A nanobody interface on a PemK/MazF family toxin

The nanobody covered a patch of a type II toxin-antitoxin system PemK/MazF family toxin where strands met a neighboring loop. Tryptophan, proline, isoleucine and leucine made much of this surface nonpolar, while exposed backbone groups offered hydrogen bonds. All structures and binding outcomes described here were computed rather than measured.

Target sequence: MRRGEIWWADLPAPAGRRPVVVLSRNEAYVIRQLVTVAPVTTRIRRIPTEVSLGSDDGLPKACVVSLDTITTIPRQSLTQPIGPLSTEKLAEVERALRFALDQRGPGL

Starting binder sequence: QLQLQESGPGLVKPSETLSLTCTVSGGSISLNGYFWGWIRQPPGKGLEWIGHINPGGMMFYNPSLENRVTISVDTSKNQFSLKLSSVTAADTAVYYCARADFWKPSWSHRGQGTLVTVSS

Co-folded model of the target and the binder:
Amino acid sequence: MRRGEIWWADLPAPAGRRPVVVLSRNEAYVIRQLVTVAPVTTRIRRIPTEVSLGSDDGLPKACVVSLDTITTIPRQSLTQPIGPLSTEKLAEVERALRFALDQRGPGL
Amino acid sequence: QLQLQESGPGLVKPSETLSLTCTVSGGSISLNGYFWGWIRQPPGKGLEWIGHINPGGMMFYNPSLENRVTISVDTSKNQFSLKLSSVTAADTAVYYCARADFWKPSWSHRGQGTLVTVSS
Repeated sequence: MRRGEIWWADLPAPAGRRPVVVLSRNEAYVIRQLVTVAPVTTRIRRIPTEVSLGSDDGLPKACVVSLDTITTIPRQSLTQPIGPLSTEKLAEVERALRFALDQRGPGL
Repeated sequence: QLQLQESGPGLVKPSETLSLTCTVSGGSISLNGYFWGWIRQPPGKGLEWIGHINPGGMMFYNPSLENRVTISVDTSKNQFSLKLSSVTAADTAVYYCARADFWKPSWSHRGQGTLVTVSS
């Protein structure tokens, strides 16, 4: 799995089983067997940390990925690949992630 | 009921292209809400996902194979296919075509499988 891929994942309660967008890059996560992900949900709040997803992303319903609720899970919790985000959609996700992280601390 | 059947040569020479076709009957290939894919099981090993057509109609491949794999669909024949180029003995496996429901994503609807042996 790579950054920008969408997977089905088993998340801890209460989130449960849902699609996620993989945010982790590279070899460090292979070694530690952990992956950082953002959840996909149909509960759309229309806030800057959400990015719209739909059929062009391989999802049968309109939904969002939420960058303000990122989490780290075991790699084996990713159960089935769905597909990659487009380059354009991945850029939107990266901007939303940067926005979410800048809200958490000035100048870091 | 939906049935999937693999077809293609059972013996392929090293460096050549493995080519398989999945014929779907008892239903239509529908991209909305389903994955249509190829998996394989090498002798004495577990199942390995090769790639699929996702519900948006995009092809997604296992990164370890992506440079050698092409999946295509022919809706007029209700078939989808696999080409795996530059094969070696490591590609010897039982190959399955399969469908998974997006909301219950398991490869529960599979063909019976076809053994492909890569040998001189």

Numbering ran sequentially along each chain, without an antibody numbering scheme. Binder Phe35 in CDR1, Trp49 in the framework, and His52, Asn54, Met58 and Phe60 in CDR2 lined the target strand from Pro81 to Pro84. In CDR3, binder Phe102 and Trp103 spanned target Trp8 and the loop around target Pro60. Each step was built on and compared with the reference, the best design up to that point, initially the starting binder.

In step 1, the variant with p.Phe60Met, p.Lys104Asp and p.Ser106Glu showed a large loss in predicted affinity. Binder Phe60 had covered target Glu5 and Pro81 through Pro84, whereas in CDR3 Lys104 had no lasting contact and Ser106 only grazed target Gln80. The variant could not be placed reliably on the target, and the effect of losing the ring could not be separated from that of adding negative charge.

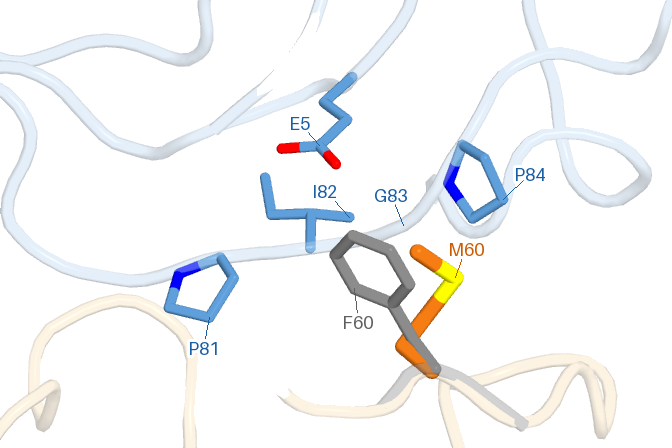
The p.Phe60Met substitution, overlaid on the earlier pose, with the old side chain gray, the new one orange, and target Glu5 and Pro81 through Pro84 blue. Dashes in these pictures mark polar contacts in a single prediction; the description keeps to bonds found in a majority of the models.

With p.His52Trp in step 2, predicted binding went down sharply. Binder His52 had rested against target Pro81 and Ile82 and hydrogen-bonded to the Ile82 backbone. No dependable complex emerged with tryptophan, whose larger ring probably could not fit while preserving that bond.

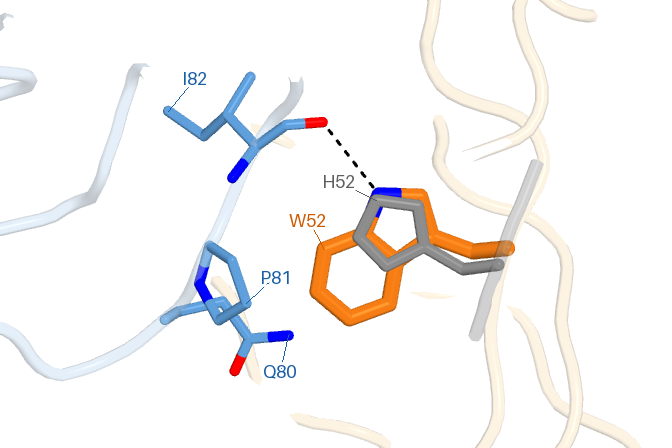
The p.His52Trp substitution beside target Gln80, Pro81 and Ile82.

Taken on its own, p.Phe35Ser in step 3 appeared to strongly disfavor modeled binding. Binder Phe35 had lain against target Ile82, and the serine variant had no well-defined placement. A small polar side chain presumably left that hydrophobic isoleucine poorly covered.

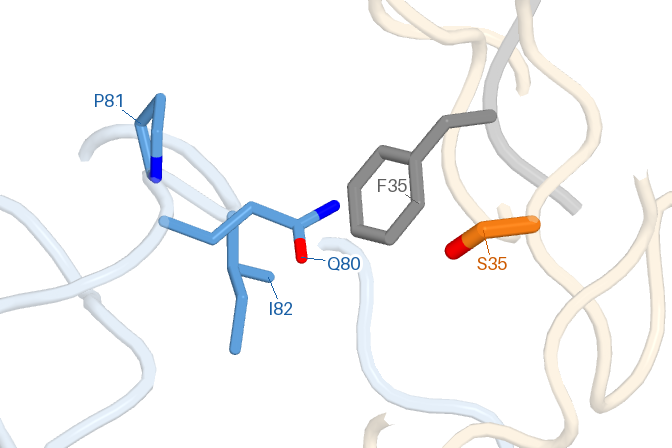
The p.Phe35Ser substitution beside target Gln80, Pro81 and Ile82.

In step 4, the binder with p.Phe35Tyr, p.His52Val and p.Trp107Thr was predicted to underperform the reference by a wide margin. Tyrosine added a hydroxyl near target Ile82, valine could not reproduce histidine's hydrogen bond, and threonine replaced a CDR3 ring that had merely brushed target Gln80. Disruption around Ile82 was plausible, but the bound arrangement was uncertain and no single substitution could be blamed.

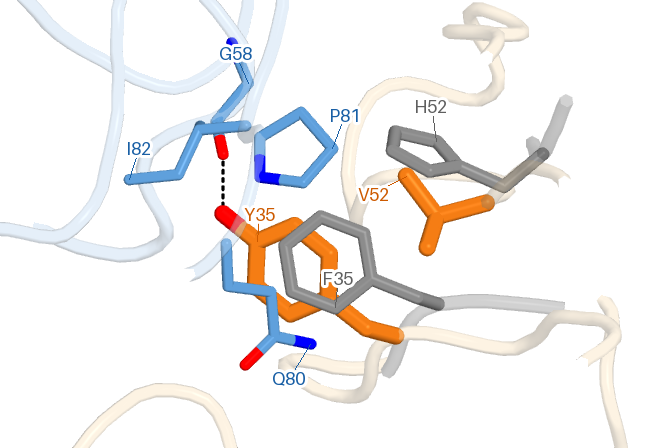
The p.Phe35Tyr and p.His52Val substitutions with target Gly58, Gln80, Pro81 and Ile82.

Step 5 modeled p.Phe35Val, p.Phe102Trp and p.Trp107Arg, which together appeared to impair binding severely. Binder Phe102 had nestled among target Trp8, Leu59, Pro60 and Ile82, its backbone hydrogen-bonded to Trp8. Enlarging it while shrinking binder Phe35 may have spoiled the fit around Ile82, although no credible complex was available to show this, and the new arginine could also have contributed.

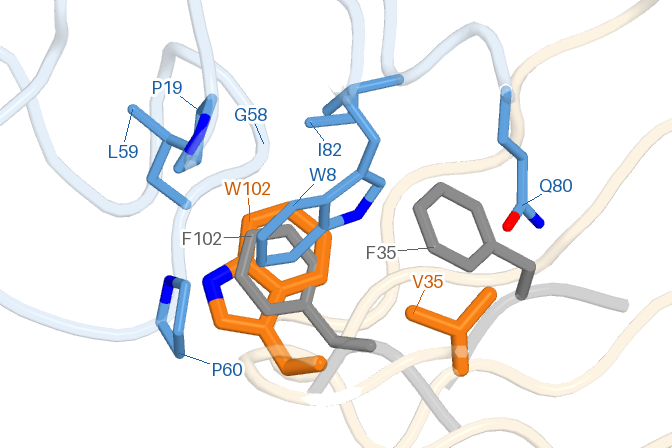
The p.Phe102Trp and p.Phe35Val substitutions among target residues including Trp8, Leu59, Pro60 and Ile82.

Modeling in step 6 suggested that, upon p.Trp103Tyr, the binder lost much of its affinity. Binder Trp103 had stretched across target Trp8, Pro60 and Lys61, and the variant could not be positioned with certainty. Aromatic character alone seemed insufficient, perhaps because only the broad indole could span this surface.

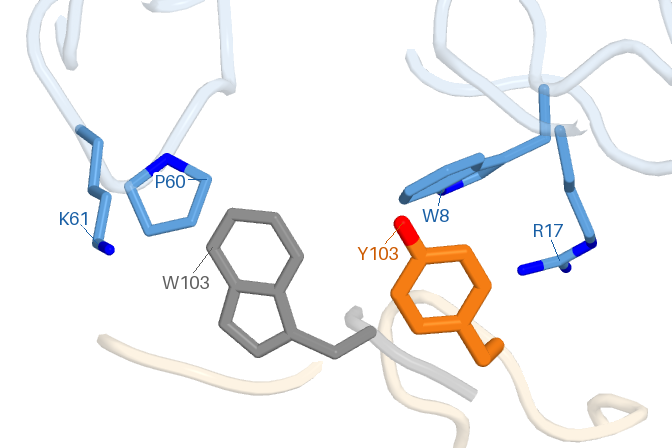
The p.Trp103Tyr substitution, overlaid on the earlier pose, with target Trp8, Pro60 and Lys61.

The p.Pro55Gln variant of step 7 showed a loss in predicted affinity. Binder Pro55 in CDR2 had touched target Gly58, and glutamine also reached target Leu59 and Pro60. However, neighboring binder Asn54 lost its hydrogen bond to the backbone of target Ile82. The wider contact apparently did not compensate for that disturbance.

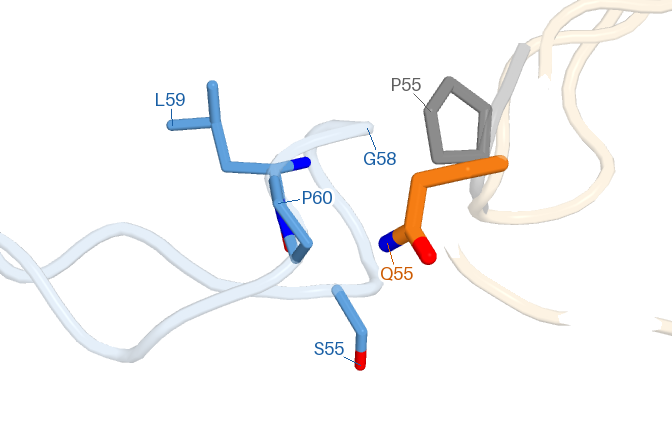
The p.Pro55Gln substitution with target Ser55, Gly58, Leu59 and Pro60.

With p.Trp103Glu in step 8, computed binding went down steeply. The indole that had covered target Trp8, Pro60 and Lys61 gave way to a carboxylate, and no trustworthy placement remained. Any attraction to the lysine probably fell well short of replacing the nonpolar contact.

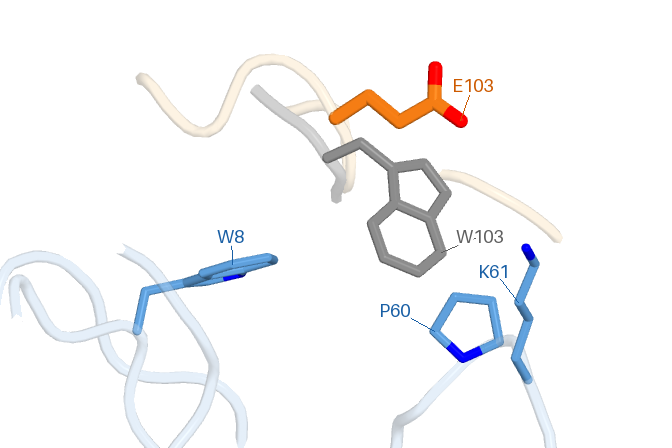
The p.Trp103Glu substitution, overlaid on the earlier pose, with target Trp8, Pro60 and Lys61.

Taken on its own in step 9, p.Trp107Thr appeared to favor predicted binding, and the variant became the reference. Binder Trp107 had only skimmed target Gln80, threonine made no persistent contact, and binder Pro105 lost touch with target Arg17. These contacts did not explain the gain. The result did suggest that the loss in step 4 had come from the other substitutions.

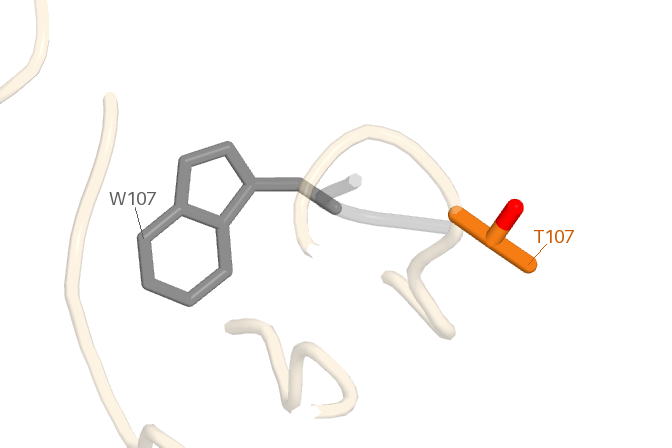
The p.Trp107Thr substitution, with the old binder overlaid on the new pose and no target residue near enough to draw.

In step 10, the binder with p.Met59Pro was predicted to outbind the reference and replaced it, retaining Thr107. Neither side chain at this CDR2 position had a stable contact with the target. Proline restricts the backbone, so an indirect effect on loop shape was possible, though the contacts offered no evidence for it.

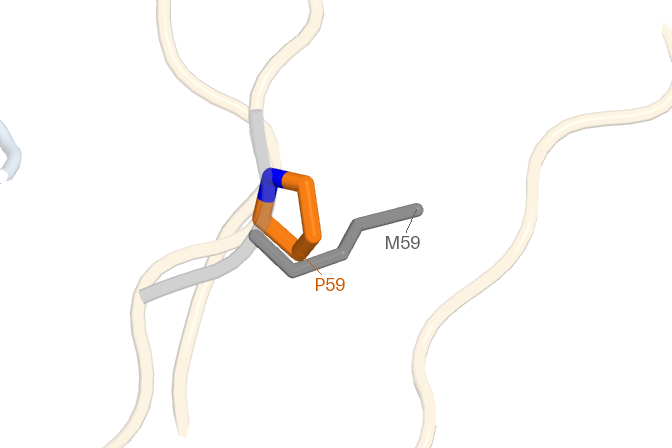
The p.Met59Pro substitution, with no target residue near enough to draw.

Step 11 modeled p.Pro55Gly, which appeared to impair binding greatly. The contact with target Gly58 disappeared, and binder Asn54 again lost its hydrogen bond to target Ile82, although binder His52 gained packing against that isoleucine. In this sequence, exchanging rigid proline for flexible glycine may have loosened CDR2.

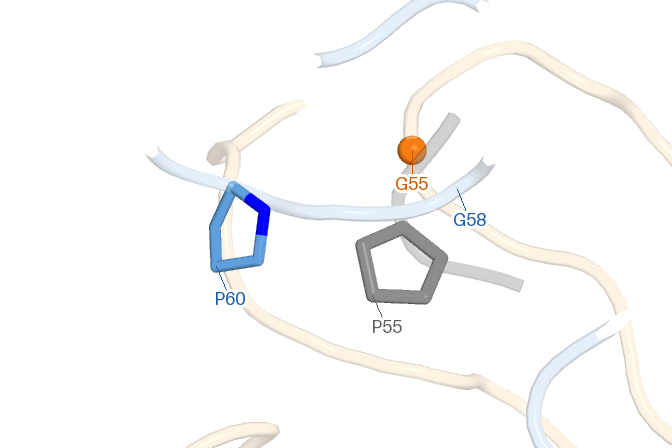
The p.Pro55Gly substitution with target Gly58 and Pro60.

Modeling in step 12 suggested that p.Phe35Val cost the binder a great deal of affinity. Without the phenyl ring against target Ile82, no convincing complex formed. Since nonpolar valine fared badly just as serine had, this position seemed to need reach as well as hydrophobicity.

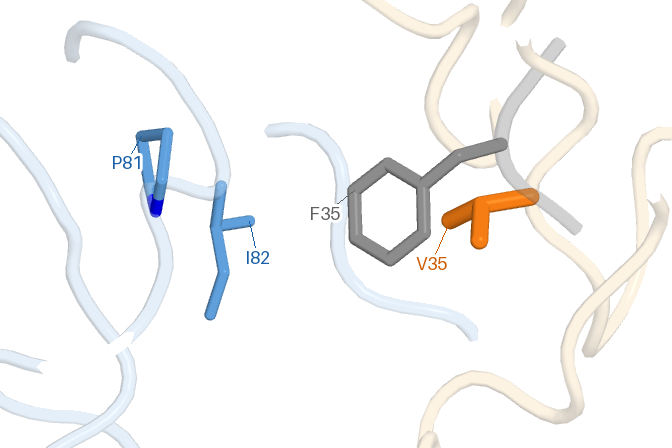
The p.Phe35Val substitution beside target Pro81 and Ile82.

The p.Pro55Met variant of step 13 showed a loss in computed affinity. Methionine extended the contact from target Gly58 to Leu59 and Pro60. Binder Asn32 gained a hydrogen bond to the backbone of target Pro60, and the backbones of binder Gly56 and target Ser55 also bonded. Yet the bond from binder Asn54 to target Ile82 was lost, as with glutamine, suggesting that it mattered more than the additions.

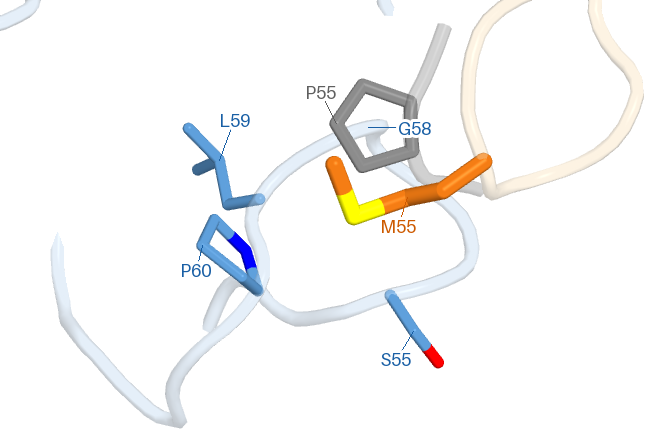
The p.Pro55Met substitution with target Ser55, Gly58, Leu59 and Pro60.

With p.Pro55Gly, p.Pro59Met and p.Phe60Met in step 14, predicted binding went up, and this variant became the reference. Binder Gly55 lightly touched target Ser55 in place of Gly58, and the restored binder Met59 grazed target Pro84. Binder Met60 kept target Glu5, Pro81 and Gly83, gave up Ile82 and Pro84, and reached Trp7, perhaps because a flexible chain could go where a ring could not. Binder Asn54 retained its hydrogen bond this time. Gly55 and Met60 had each appeared in a much poorer variant, so their effects seemed to depend on the surrounding sequence, and the gain belonged to the combination.

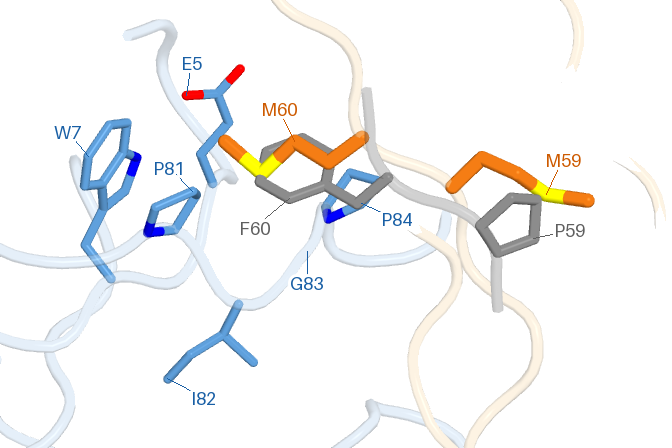
The p.Phe60Met and p.Pro59Met substitutions with target Glu5, Trp7 and Pro81 through Pro84.

Taken on its own, p.Pro105Leu in step 15 appeared roughly neutral for predicted binding, and the reference stood. This CDR3 position traded contact with target Gln80 for target Arg17, while binder Asn32 lost its contact with target Pro60. The gains and losses may simply have balanced.

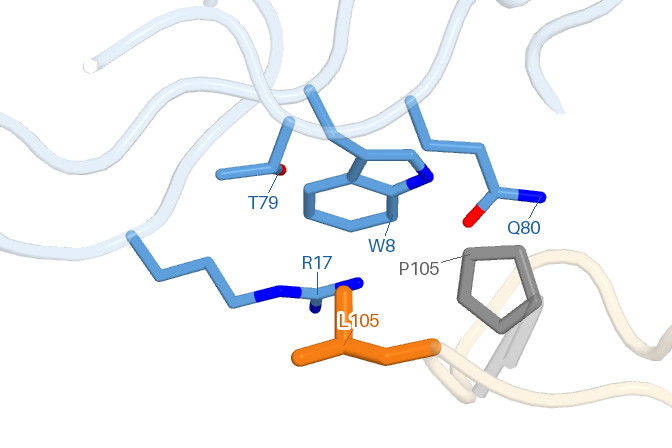
The p.Pro105Leu substitution with target Trp8, Arg17, Thr79 and Gln80.

In step 16, the binder with p.Asn54Met was predicted to fall far short of the reference. Binder Asn54 had sat against target Gly58 and hydrogen-bonded to the backbone of target Ile82. The variant's placement was unresolved, plausibly because methionine was longer and lacked the amide for that bond.

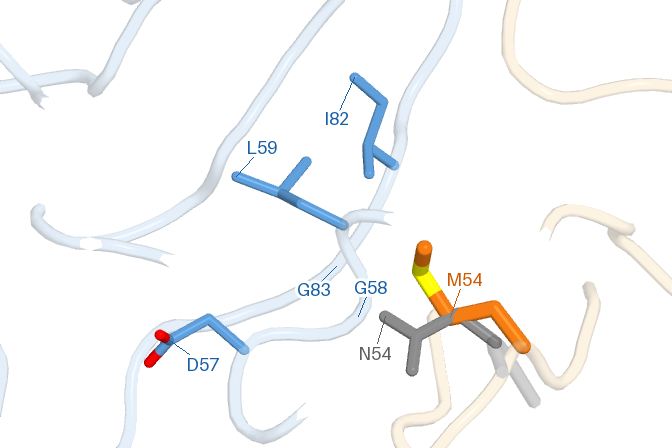
The p.Asn54Met substitution with target Asp57, Gly58, Leu59, Ile82 and Gly83.

Step 17 modeled p.His52Trp in the altered CDR2, and it appeared to impair binding severely. Binder His52 had still touched target Pro81 and bonded to the backbone of target Ile82, and the variant again had no reliable placement. The nearby substitutions had apparently made no room for tryptophan.

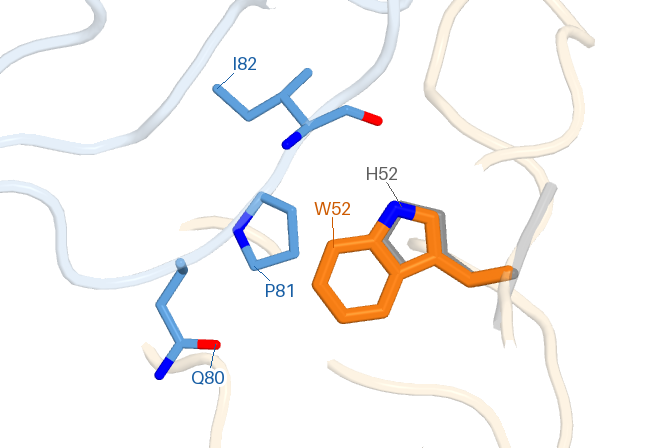
The p.His52Trp substitution, overlaid on the earlier pose, with target Gln80, Pro81 and Ile82.

The best design overall was that of step 14, which differed from the start by p.Pro55Gly, p.Phe60Met and p.Trp107Thr and ranked far above it in predicted binding. Its confidently modeled interface also included a salt bridge between binder framework Glu66 and target Arg2.

Final binder sequence: QLQLQESGPGLVKPSETLSLTCTVSGGSISLNGYFWGWIRQPPGKGLEWIGHINGGGMMMYNPSLENRVTISVDTSKNQFSLKLSSVTAADTAVYYCARADFWKPSTSHRGQGTLVTVSS

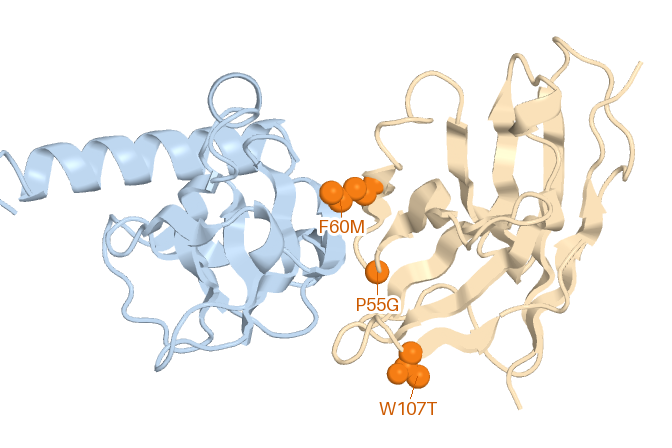
The whole final complex, with the target pale blue, the binder pale orange, and side chains differing from the start as orange spheres.

The predictions favored a binder that combined nonpolar coverage with backbone hydrogen bonds. Around target Ile82, that meant a phenyl ring at binder position 35 and compact hydrogen-bonding side chains, His52 and Asn54. Across target Trp8 and the loop around target Pro60, it meant the broad indole of binder Trp103 and probably the ring of Phe102, which was never changed alone. Threonine was preferred to tryptophan at binder position 107, position 105 accepted proline or leucine, and Gly55 and Met60 were favored only in combination, alongside Met59. The predictions argued against shrinking binder Phe35 or Trp103, enlarging His52, removing the amide of Asn54, or adding contacts at position 55 at the cost of the hydrogen bond to target Ile82.